The surface this binder covers, on an exonuclease domain-containing protein from Pseudomonadota, has two parts: the target's N-terminal helix and strand, and a neighbouring patch rich in arginine. The starting design is a minibinder of 67 residues.

Target: MSWLARLFRPQVELPAGYVQRVSAWRELPAVRDSEPLTQARFIVVDVETSGLDARKDRLLSIGACAVEALRLHAGENYETILQRDEVSERENILIHGIGPQAQAAGRPPEESLMEFLEFAGQHTLVAFHAGFDQAMLGRELRQTLGVRLPNAWLDLARLAPALAPEARLPQASLDDWLGYFGLRAHARHRAVDDAFVTAELFLVLLARARARGLTTASMLHAACEQQARLVPGGAGGGM

Starting binder: SGNKLTFTLDEEAFAQYGGYSPREMMKLVREGIVDAIENDEEHSDREIKAIVKAALELLDRLAAEAQ

Here is the predicted structure of the unmutated complex.
């Protein structure tokens, strides 16, 4: 987030019922990064969008699940398709499999996003290429509910090479890492299924972190930050 | 959504810059506007426009304080 944007708060006029739910969500306990991984709760997130430009494209669906105390709690998940008035372009259908009819029958964006906040609480959010998810969710939350996410983000695109440098997988996709670790996603028919496979990768990385003496969420964040510094200049550079 | 979006100054966050004179702060805000337009990848174009509008109002306030 740019320095200037930090000086300003979004404001949106909401029905009283949502104001109360947002307030309750803000009052949930803050999570400390020093929490041991054996007790920590993470919310693994995947989003589907109308395109790859976080400044211009729209959020279409959210899938999320809980990893807590080093286990995937598959019964704790969230899945939603957000209602959009404009008919999706053919390109969106080919990329995401979400057609105009399914999108029009989605839930009101206010309700979908409010339920996501209630599911996620104040816990650390986990994604593959988390910067994209953070930008897309952040934009929709600001514009729809007038809130900024306070949650920390953990990016598995950074954590994986930090904890498995022997793989030598520069600019690797989620599927590349799943293949490297021998993880086989079952049929990915629901929007939340991508969050489940991301969570499976995260569990492998948590086990590797512990084997290396990384015992807290703050140590995972530090590993991701160190890995970011090893790739100066960003995209387009080989490893 | 059809919700109207605006941005307002977070007075608590802004108070952290109380060590700058109004003139110094105006320079920082102007530089911040250019940086947000050119380099912010987390906000939509609509949001950047709304943030810049709020920042211009802050510049007016600071200009009055500098008089």
């Amino acid at each position: 987030m740019s320095w200037l944007a930090r000086l300003f708060r979004p404001q949106v006029e909401l029905p009283a019922g949502y104001v109360q739910r947002v307030s309750a969500w803000r009052e949930l306990p803050a999570v400390r990064d020093s929490e041991p991984l054996t007790q920590a709760r993470f919310i693994v997130v995947d989003v589907e969008t109308s395109g790859l430009d976080a400044r211009k494209d729209r959020l279409l669906s959210i899938g999320a699940c809980a990893v807590e105390a080093l286990r995937l709690h598959a019964g704790e998940n969230y899945e939603t398709i957000l209602q959009r008035d404009e008919v999706s372009e053919r390109e969106n259908i080919l990329i995401h499999g979400i057609g105009p009819q399914a999108q029009a029958a989605g839930r009101p964006p206010e309700e979908s996003l409010m339920e996501f906040l209630e599911f996620a609480g104040q816990h650390t959010l986990v994604a593959f290429h988390a910067g994209f998810d953070q930008a897309m969710l952040g934009r929709e939350l600001r514009q729809t509910l007038g809130v900024r996410l306070p949650n920390a983000w953990l990016d598995l695109a950074r954590l994986a090479p930090a904890l498995a440098p022997e793989a030598r997988l520069p600019q690797a996709s989620l599927d590349d890492w799943l293949g490297y670790f021998g993880l086989r996603a079952h049929a990915r028919h629901r929007a939340v299924d991508d969050a489940f496979v991301t969570a499976e990768l995260f569990l492998v990385l948590l086990a590797r972190a512990r084997a290396r003496g990384l015992t807290t969420a703050s140590m995972l964040h530090a590993a991701c930050e160190q890995q970011a510094r090893l790739v100066p200049g960003g995209a387009g550079g080989g490893m | 959504s059809g919700n109207k979006l605006t941005f307002t100054l977070d007075e608590e966050a802004f108070a952290q810059y109380g060590g700058y004179s109004p003139r110094e702060m105006m320079k920082l805000v102007r530089e911040g506007i250019v940086d947000a337009i050119e380099n912010d990848e987390e906000h939509s174009d609509r949001e950047i426009k709304a943030i810049v509008k709020a920042a211009l109002e802050l510049l007016d306030r600071l200009a009055a304080e500098a008089q």

All structures and binding outcomes here come from computation, not experiment. Each variant carries binder substitutions made in the parent sequence, the best design so far, and is compared with that parent.

Binder Ala13 grazes target Arg6 and Leu7, while binder Glu47 forms a salt bridge with target Arg142 and rests against Gln143. Do Ala13 to Met and Glu47 to Arg make a weaker or stronger partner?

Prediction: Much weaker, it appears. No reliable bound arrangement emerges. Placing a positive charge opposite target Arg142 is a plausible cause, though the two substitutions cannot be separated.

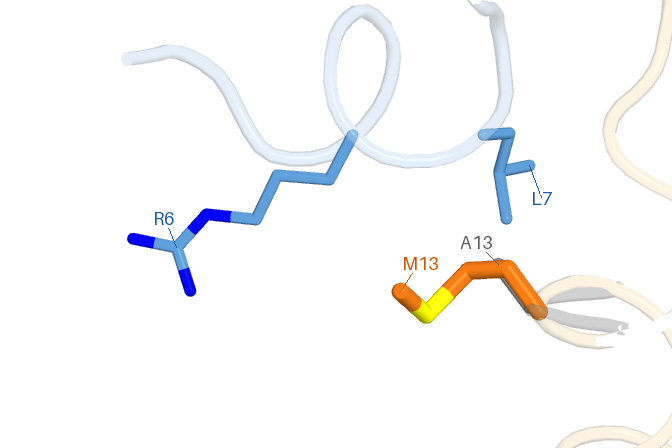
Ala13 to Met, overlaid on the parent's pose near target Arg6 and Leu7, with the old side chain gray, the new one orange and target residues blue. The close-ups each come from a single predicted structure, whose polar contacts are dashed; the text goes by what most predictions agree on, which may be fewer bonds.

Binder Ile48 only brushes target Arg55. Does Ile48 to Val cost anything in binding?

Prediction: No cost; binding holds. Valine makes no lasting target contact, and binder Thr8 stops packing against target Gln11. The deleted carbon seems dispensable, but without a gain the parent stays.

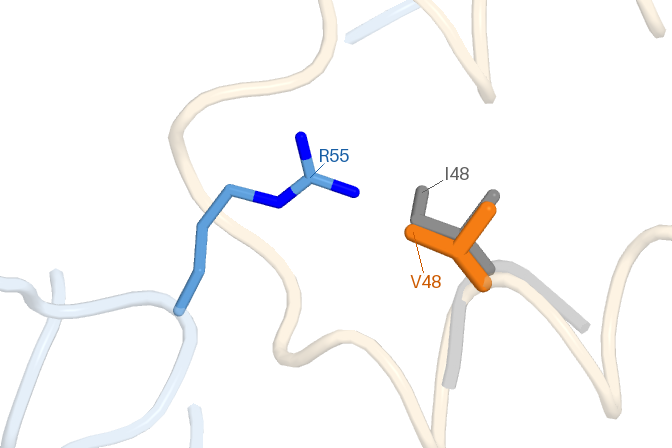
Ile48 to Val, beside target Arg55.

Binder Leu28 lies against target Trp3, and binder Gly32 just reaches target Trp3 and Leu4. What is the verdict on Leu28 to Phe with Gly32 to Val?

Prediction: Strongly detrimental. The variant cannot be placed on the target with confidence. Both substitutions add bulk, so either may crowd the space that receives the target's N-terminal helix.

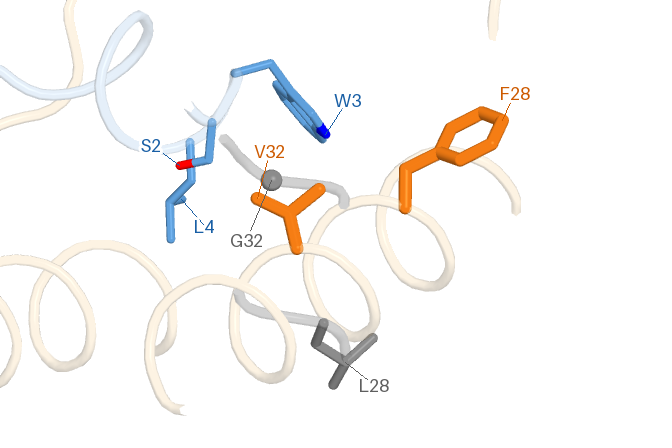
Leu28 to Phe and Gly32 to Val, with target Ser2, Trp3 and Leu4.

Binder Val29 lightly touches target Trp3 and Leu4. Binder His43 packs against target Met1 and Arg142 and hydrogen-bonds to Arg148 and, through its backbone, Arg55. What is the net effect of Val29 to Lys with His43 to Met?

Prediction: A large net loss in binding. There is no dependable complex to inspect. Lysine may bring an unwelcome charge beside the target's hydrophobic helix, although this pair does not isolate it.

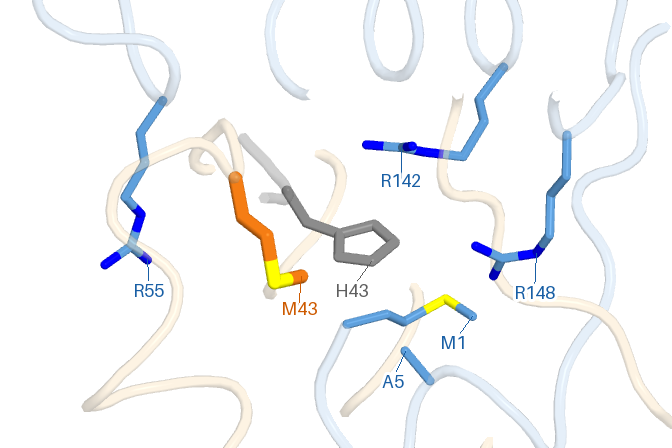
His43 to Met, overlaid on the parent's pose, with target Met1, Ala5, Arg55, Arg142 and Arg148.

Binder Ile33 sits against target Leu4. How does Ile33 to Phe affect affinity?

Prediction: No discernible effect. Phenylalanine keeps that contact, binder Ala36 settles onto target Leu4, and the backbone of binder Asp40 bonds to target Arg55. Either hydrophobic side chain apparently serves, and the parent keeps isoleucine.

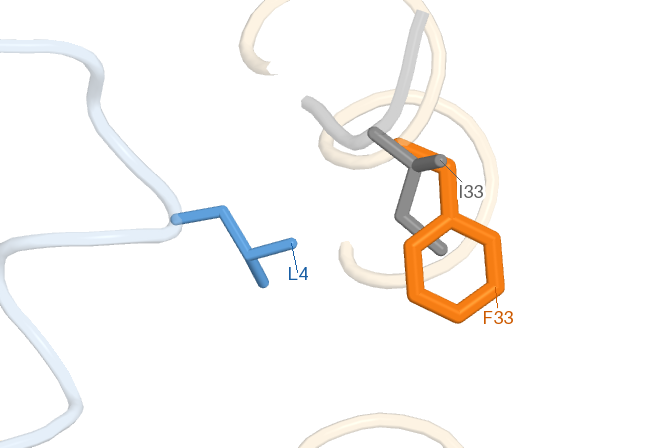
Ile33 to Phe, beside target Leu4.

Binder His43 contacts target Met1, Arg55, Arg142 and Arg148. Is the His43 to Phe variant a weaker or stronger partner?

Prediction: Apparently neither, so histidine stays. The new ring meets target Met1, Ala5 and Arg142 without either hydrogen bond. Binder Glu42 gains a salt bridge to target Arg142 and binder Thr8 a hydrogen bond to target Gln11, while binder Asp40 leaves target Ser2. These changes may cancel out.

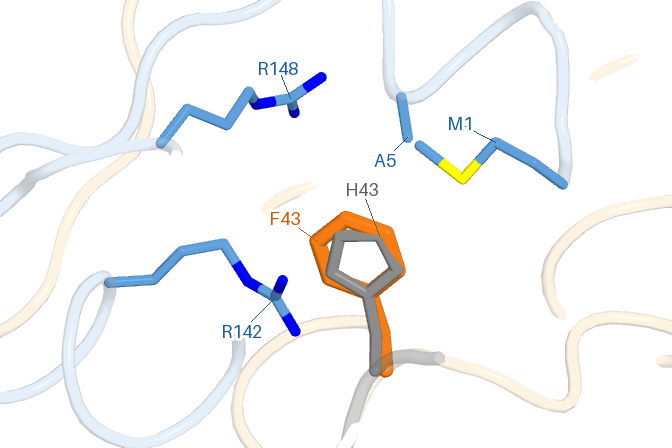
His43 to Phe, among target Met1, Ala5, Arg142 and Arg148.

Binder Thr8 pairs backbone to backbone with target Arg9 and leans on Gln11, while binder Ala36 skims target Ser2 and Leu4. Before ordering Thr8 to Val with Ala36 to Leu, should we expect binding to suffer?

Prediction: No, the pair helps, and both enter the parent sequence. Val8 keeps the old contacts and adds packing against target Arg9. Leu36 only brushes target Ser2, Leu4 and Ala5, and binder Asp40 loses target Ser2. Valine's preference for strands and leucine's added hydrophobic surface could each contribute.

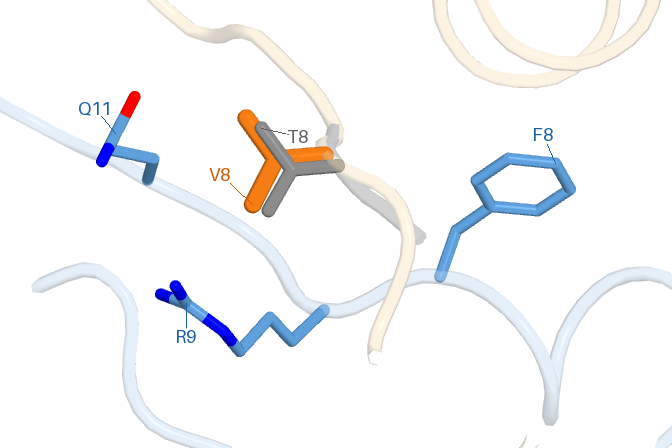
Thr8 to Val, alongside target Phe8, Arg9 and Gln11.

Binder Glu41, in a loop, scarcely reaches target Arg139. Does Glu41 to Thr cost any binding?

Prediction: No cost; binding holds, and the parent is unchanged. Threonine has no steady partner, and binder Val8 slips off target Gln11. The glutamate probably lies too far out to matter much.

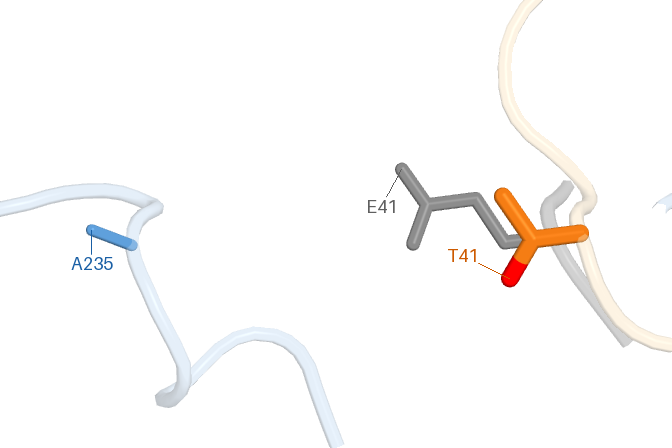
Glu41 to Thr, with target Ala235.

Binder Phe14, in the first helix, grazes target Leu7. Verdict on Phe14 to Leu?

Prediction: Beneficial, and carried forward. Leucine touches target Leu7 just as lightly, so local contacts do not explain the gain. Binder Glu42 forms a salt bridge with target Arg142, binder Ile51 reaches target Phe8, and binder Leu9 leaves target Leu7, suggesting that the interface resettles.

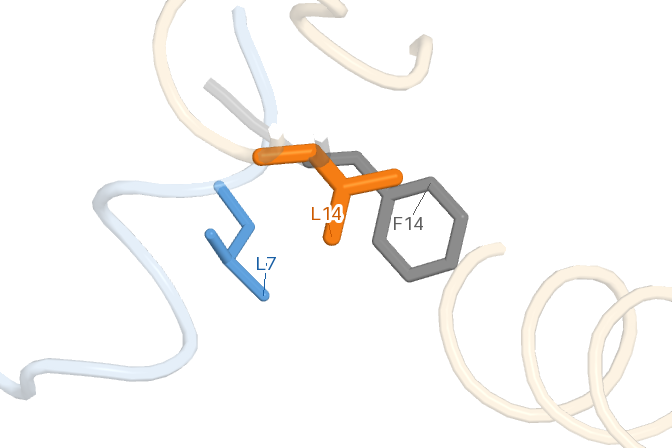
Phe14 to Leu, near target Leu7.

Binder Glu47 pairs its charge with target Arg142 and packs against Gln143. What is the net effect of Glu47 to Tyr?

Prediction: A large net loss in binding. Tyrosine merely brushes target Pro10. Binder Glu42 also loses target Arg142, and binder His43 loses target Met1, although binder Val29 gains target Leu4. Both variants lacking Glu47 fare badly, suggesting that its negative charge anchors this region.

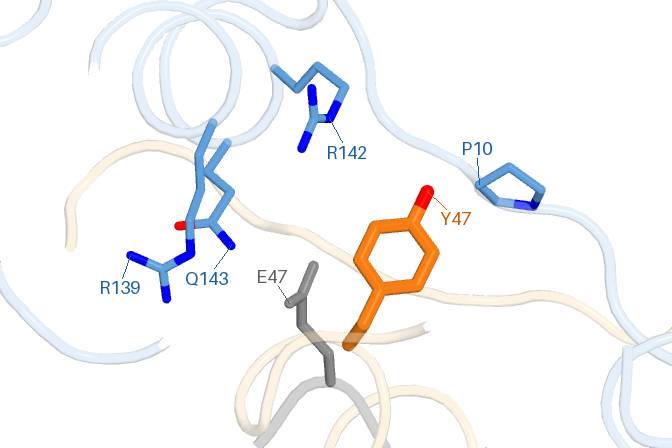
Glu47 to Tyr, with target Pro10, Arg139, Arg142 and Gln143.

Binder Phe7 covers target Phe8, Arg9 and Pro10. Binder Glu42 touches target Met1 and holds Arg142 by a salt bridge and a backbone hydrogen bond. How does Phe7 to Leu with Glu42 to Phe affect affinity?

Prediction: Affinity decreases sharply. Leu7 of the binder misses target Arg9, and Phe42 cannot make the salt bridge. Binder His43 and Ser44 lose target Arg142 and Gln143, respectively. New packing on target Leu4 and Leu7 seemingly cannot compensate, and either substitution could be responsible.

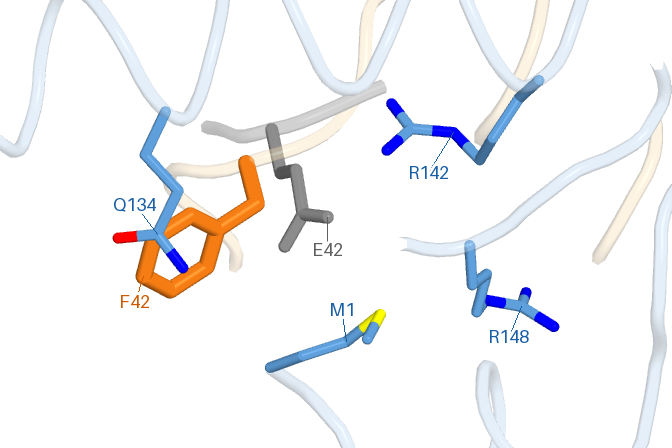
Glu42 to Phe, with target Met1, Gln134, Arg142 and Arg148.

Binder Leu5 nestles among target Pro10, Val12 and Gln143. Is the Leu5 to Asn variant a weaker or stronger partner?

Prediction: Far weaker, it appears. Asparagine retains only a glancing contact with target Gln143. A polar amide is probably a poor replacement for a hydrophobic side chain that bridges the two parts of the site.

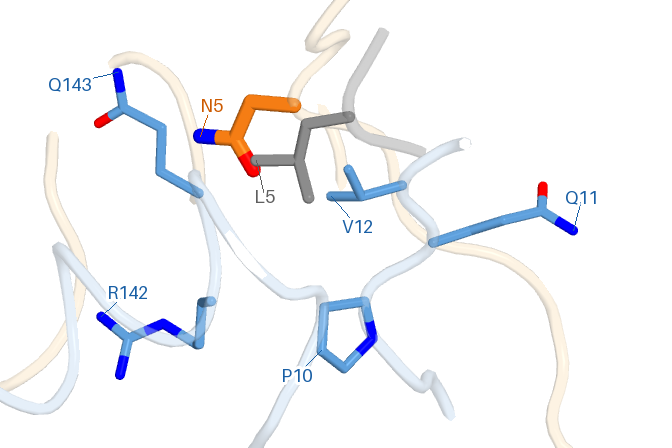
Leu5 to Asn, with target Pro10, Gln11, Val12, Arg142 and Gln143.

Binder Leu9 and Leu58 both press against target Phe8. Does Leu9 to Met with Leu58 to Tyr cost anything?

Prediction: Yes, binding weakens. Met9 contacts target Leu7 and Phe8, but Tyr58 finds no stable partner. Binder Ile51 leaves target Phe8 and binder Glu42 loses its salt bridge, while binder Asp10 and Asp40 gain contacts. Looser packing around target Phe8 may be the cause, though neither substitution is tested alone.

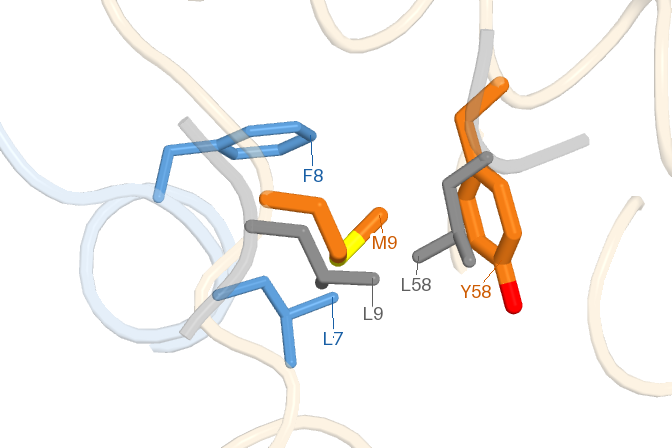
Leu9 to Met and Leu58 to Tyr, around target Leu7 and Phe8.

In the current parent, binder His43 rests on target Met1 and Arg142. Verdict on His43 to Leu?

Prediction: Neutral, and not adopted. Leucine trades that packing for a backbone hydrogen bond to target Arg55, and binder Glu42 releases target Arg142. With phenylalanine also tolerated, histidine seems unnecessary, which casts more suspicion on Lys29 in the earlier pair.

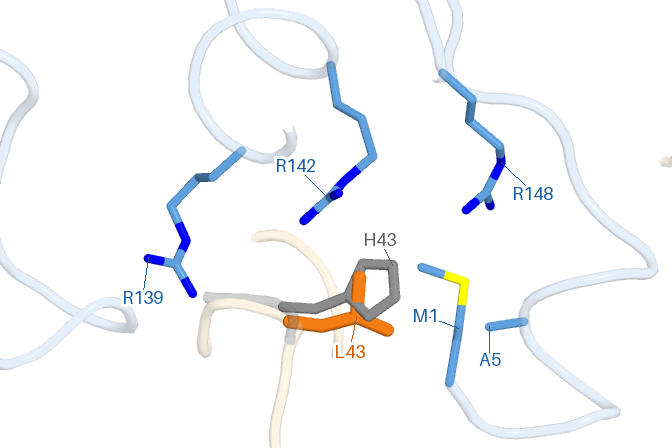
His43 to Leu, with target Met1, Ala5, Arg139, Arg142 and Arg148.

Binder Ser44 hydrogen-bonds to target Gln143. Before Ser44 to Asp goes on the order sheet, does it hurt binding?

Prediction: No, it helps, and is kept. Aspartate preserves the hydrogen bond and adds a salt bridge to target Arg139. The gain likely comes from placing a negative charge within reach of that arginine.

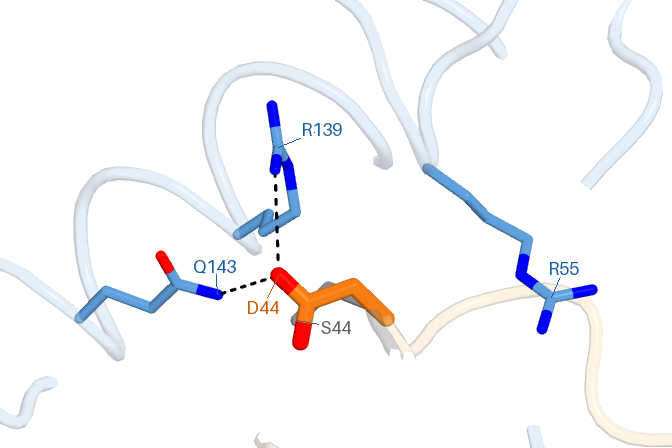
Ser44 to Asp, with target Arg55, Arg139 and Gln143.

The best design combines Thr8 to Val, Phe14 to Leu, Ala36 to Leu and Ser44 to Asp. It is predicted to bind far better than the start, with a confidently modelled interface.

Final binder: SGNKLTFVLDEEALAQYGGYSPREMMKLVREGIVDLIENDEEHDDREIKAIVKAALELLDRLAAEAQ

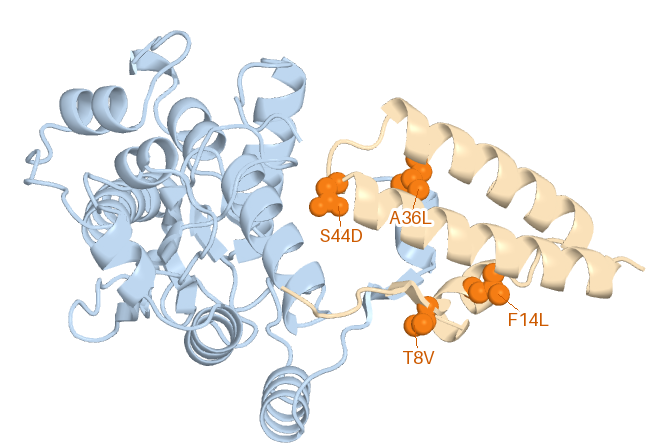
The final complex, with the target pale blue, the binder pale orange and side chains that differ from the start as orange spheres.

The predictions favor a binder strand whose backbone, at positions 6, 8 and 10, pairs with target Gln11, Arg9 and Leu7, supported by hydrophobic binder residues Leu5, Phe7 and Val8. They also favor a close, largely nonpolar cradle: binder Tyr17, Met25 and Leu28 for target Trp3, binder Ile33 or phenylalanine for target Leu4, and binder Leu9, Ile51, Ala54, Ala55 and Leu58 for target Phe8.

Opposite target Arg139 and Arg142, they favor acidic side chains at binder positions 42, 44 and 47, while positions 41, 43 and 48 tolerate some change. The clearest things to avoid are removing the charge of binder Glu47 and making binder Leu5 polar. Paired substitutions also warn, less certainly, against added bulk at binder positions 28, 32 and 58, and a positive charge at 29.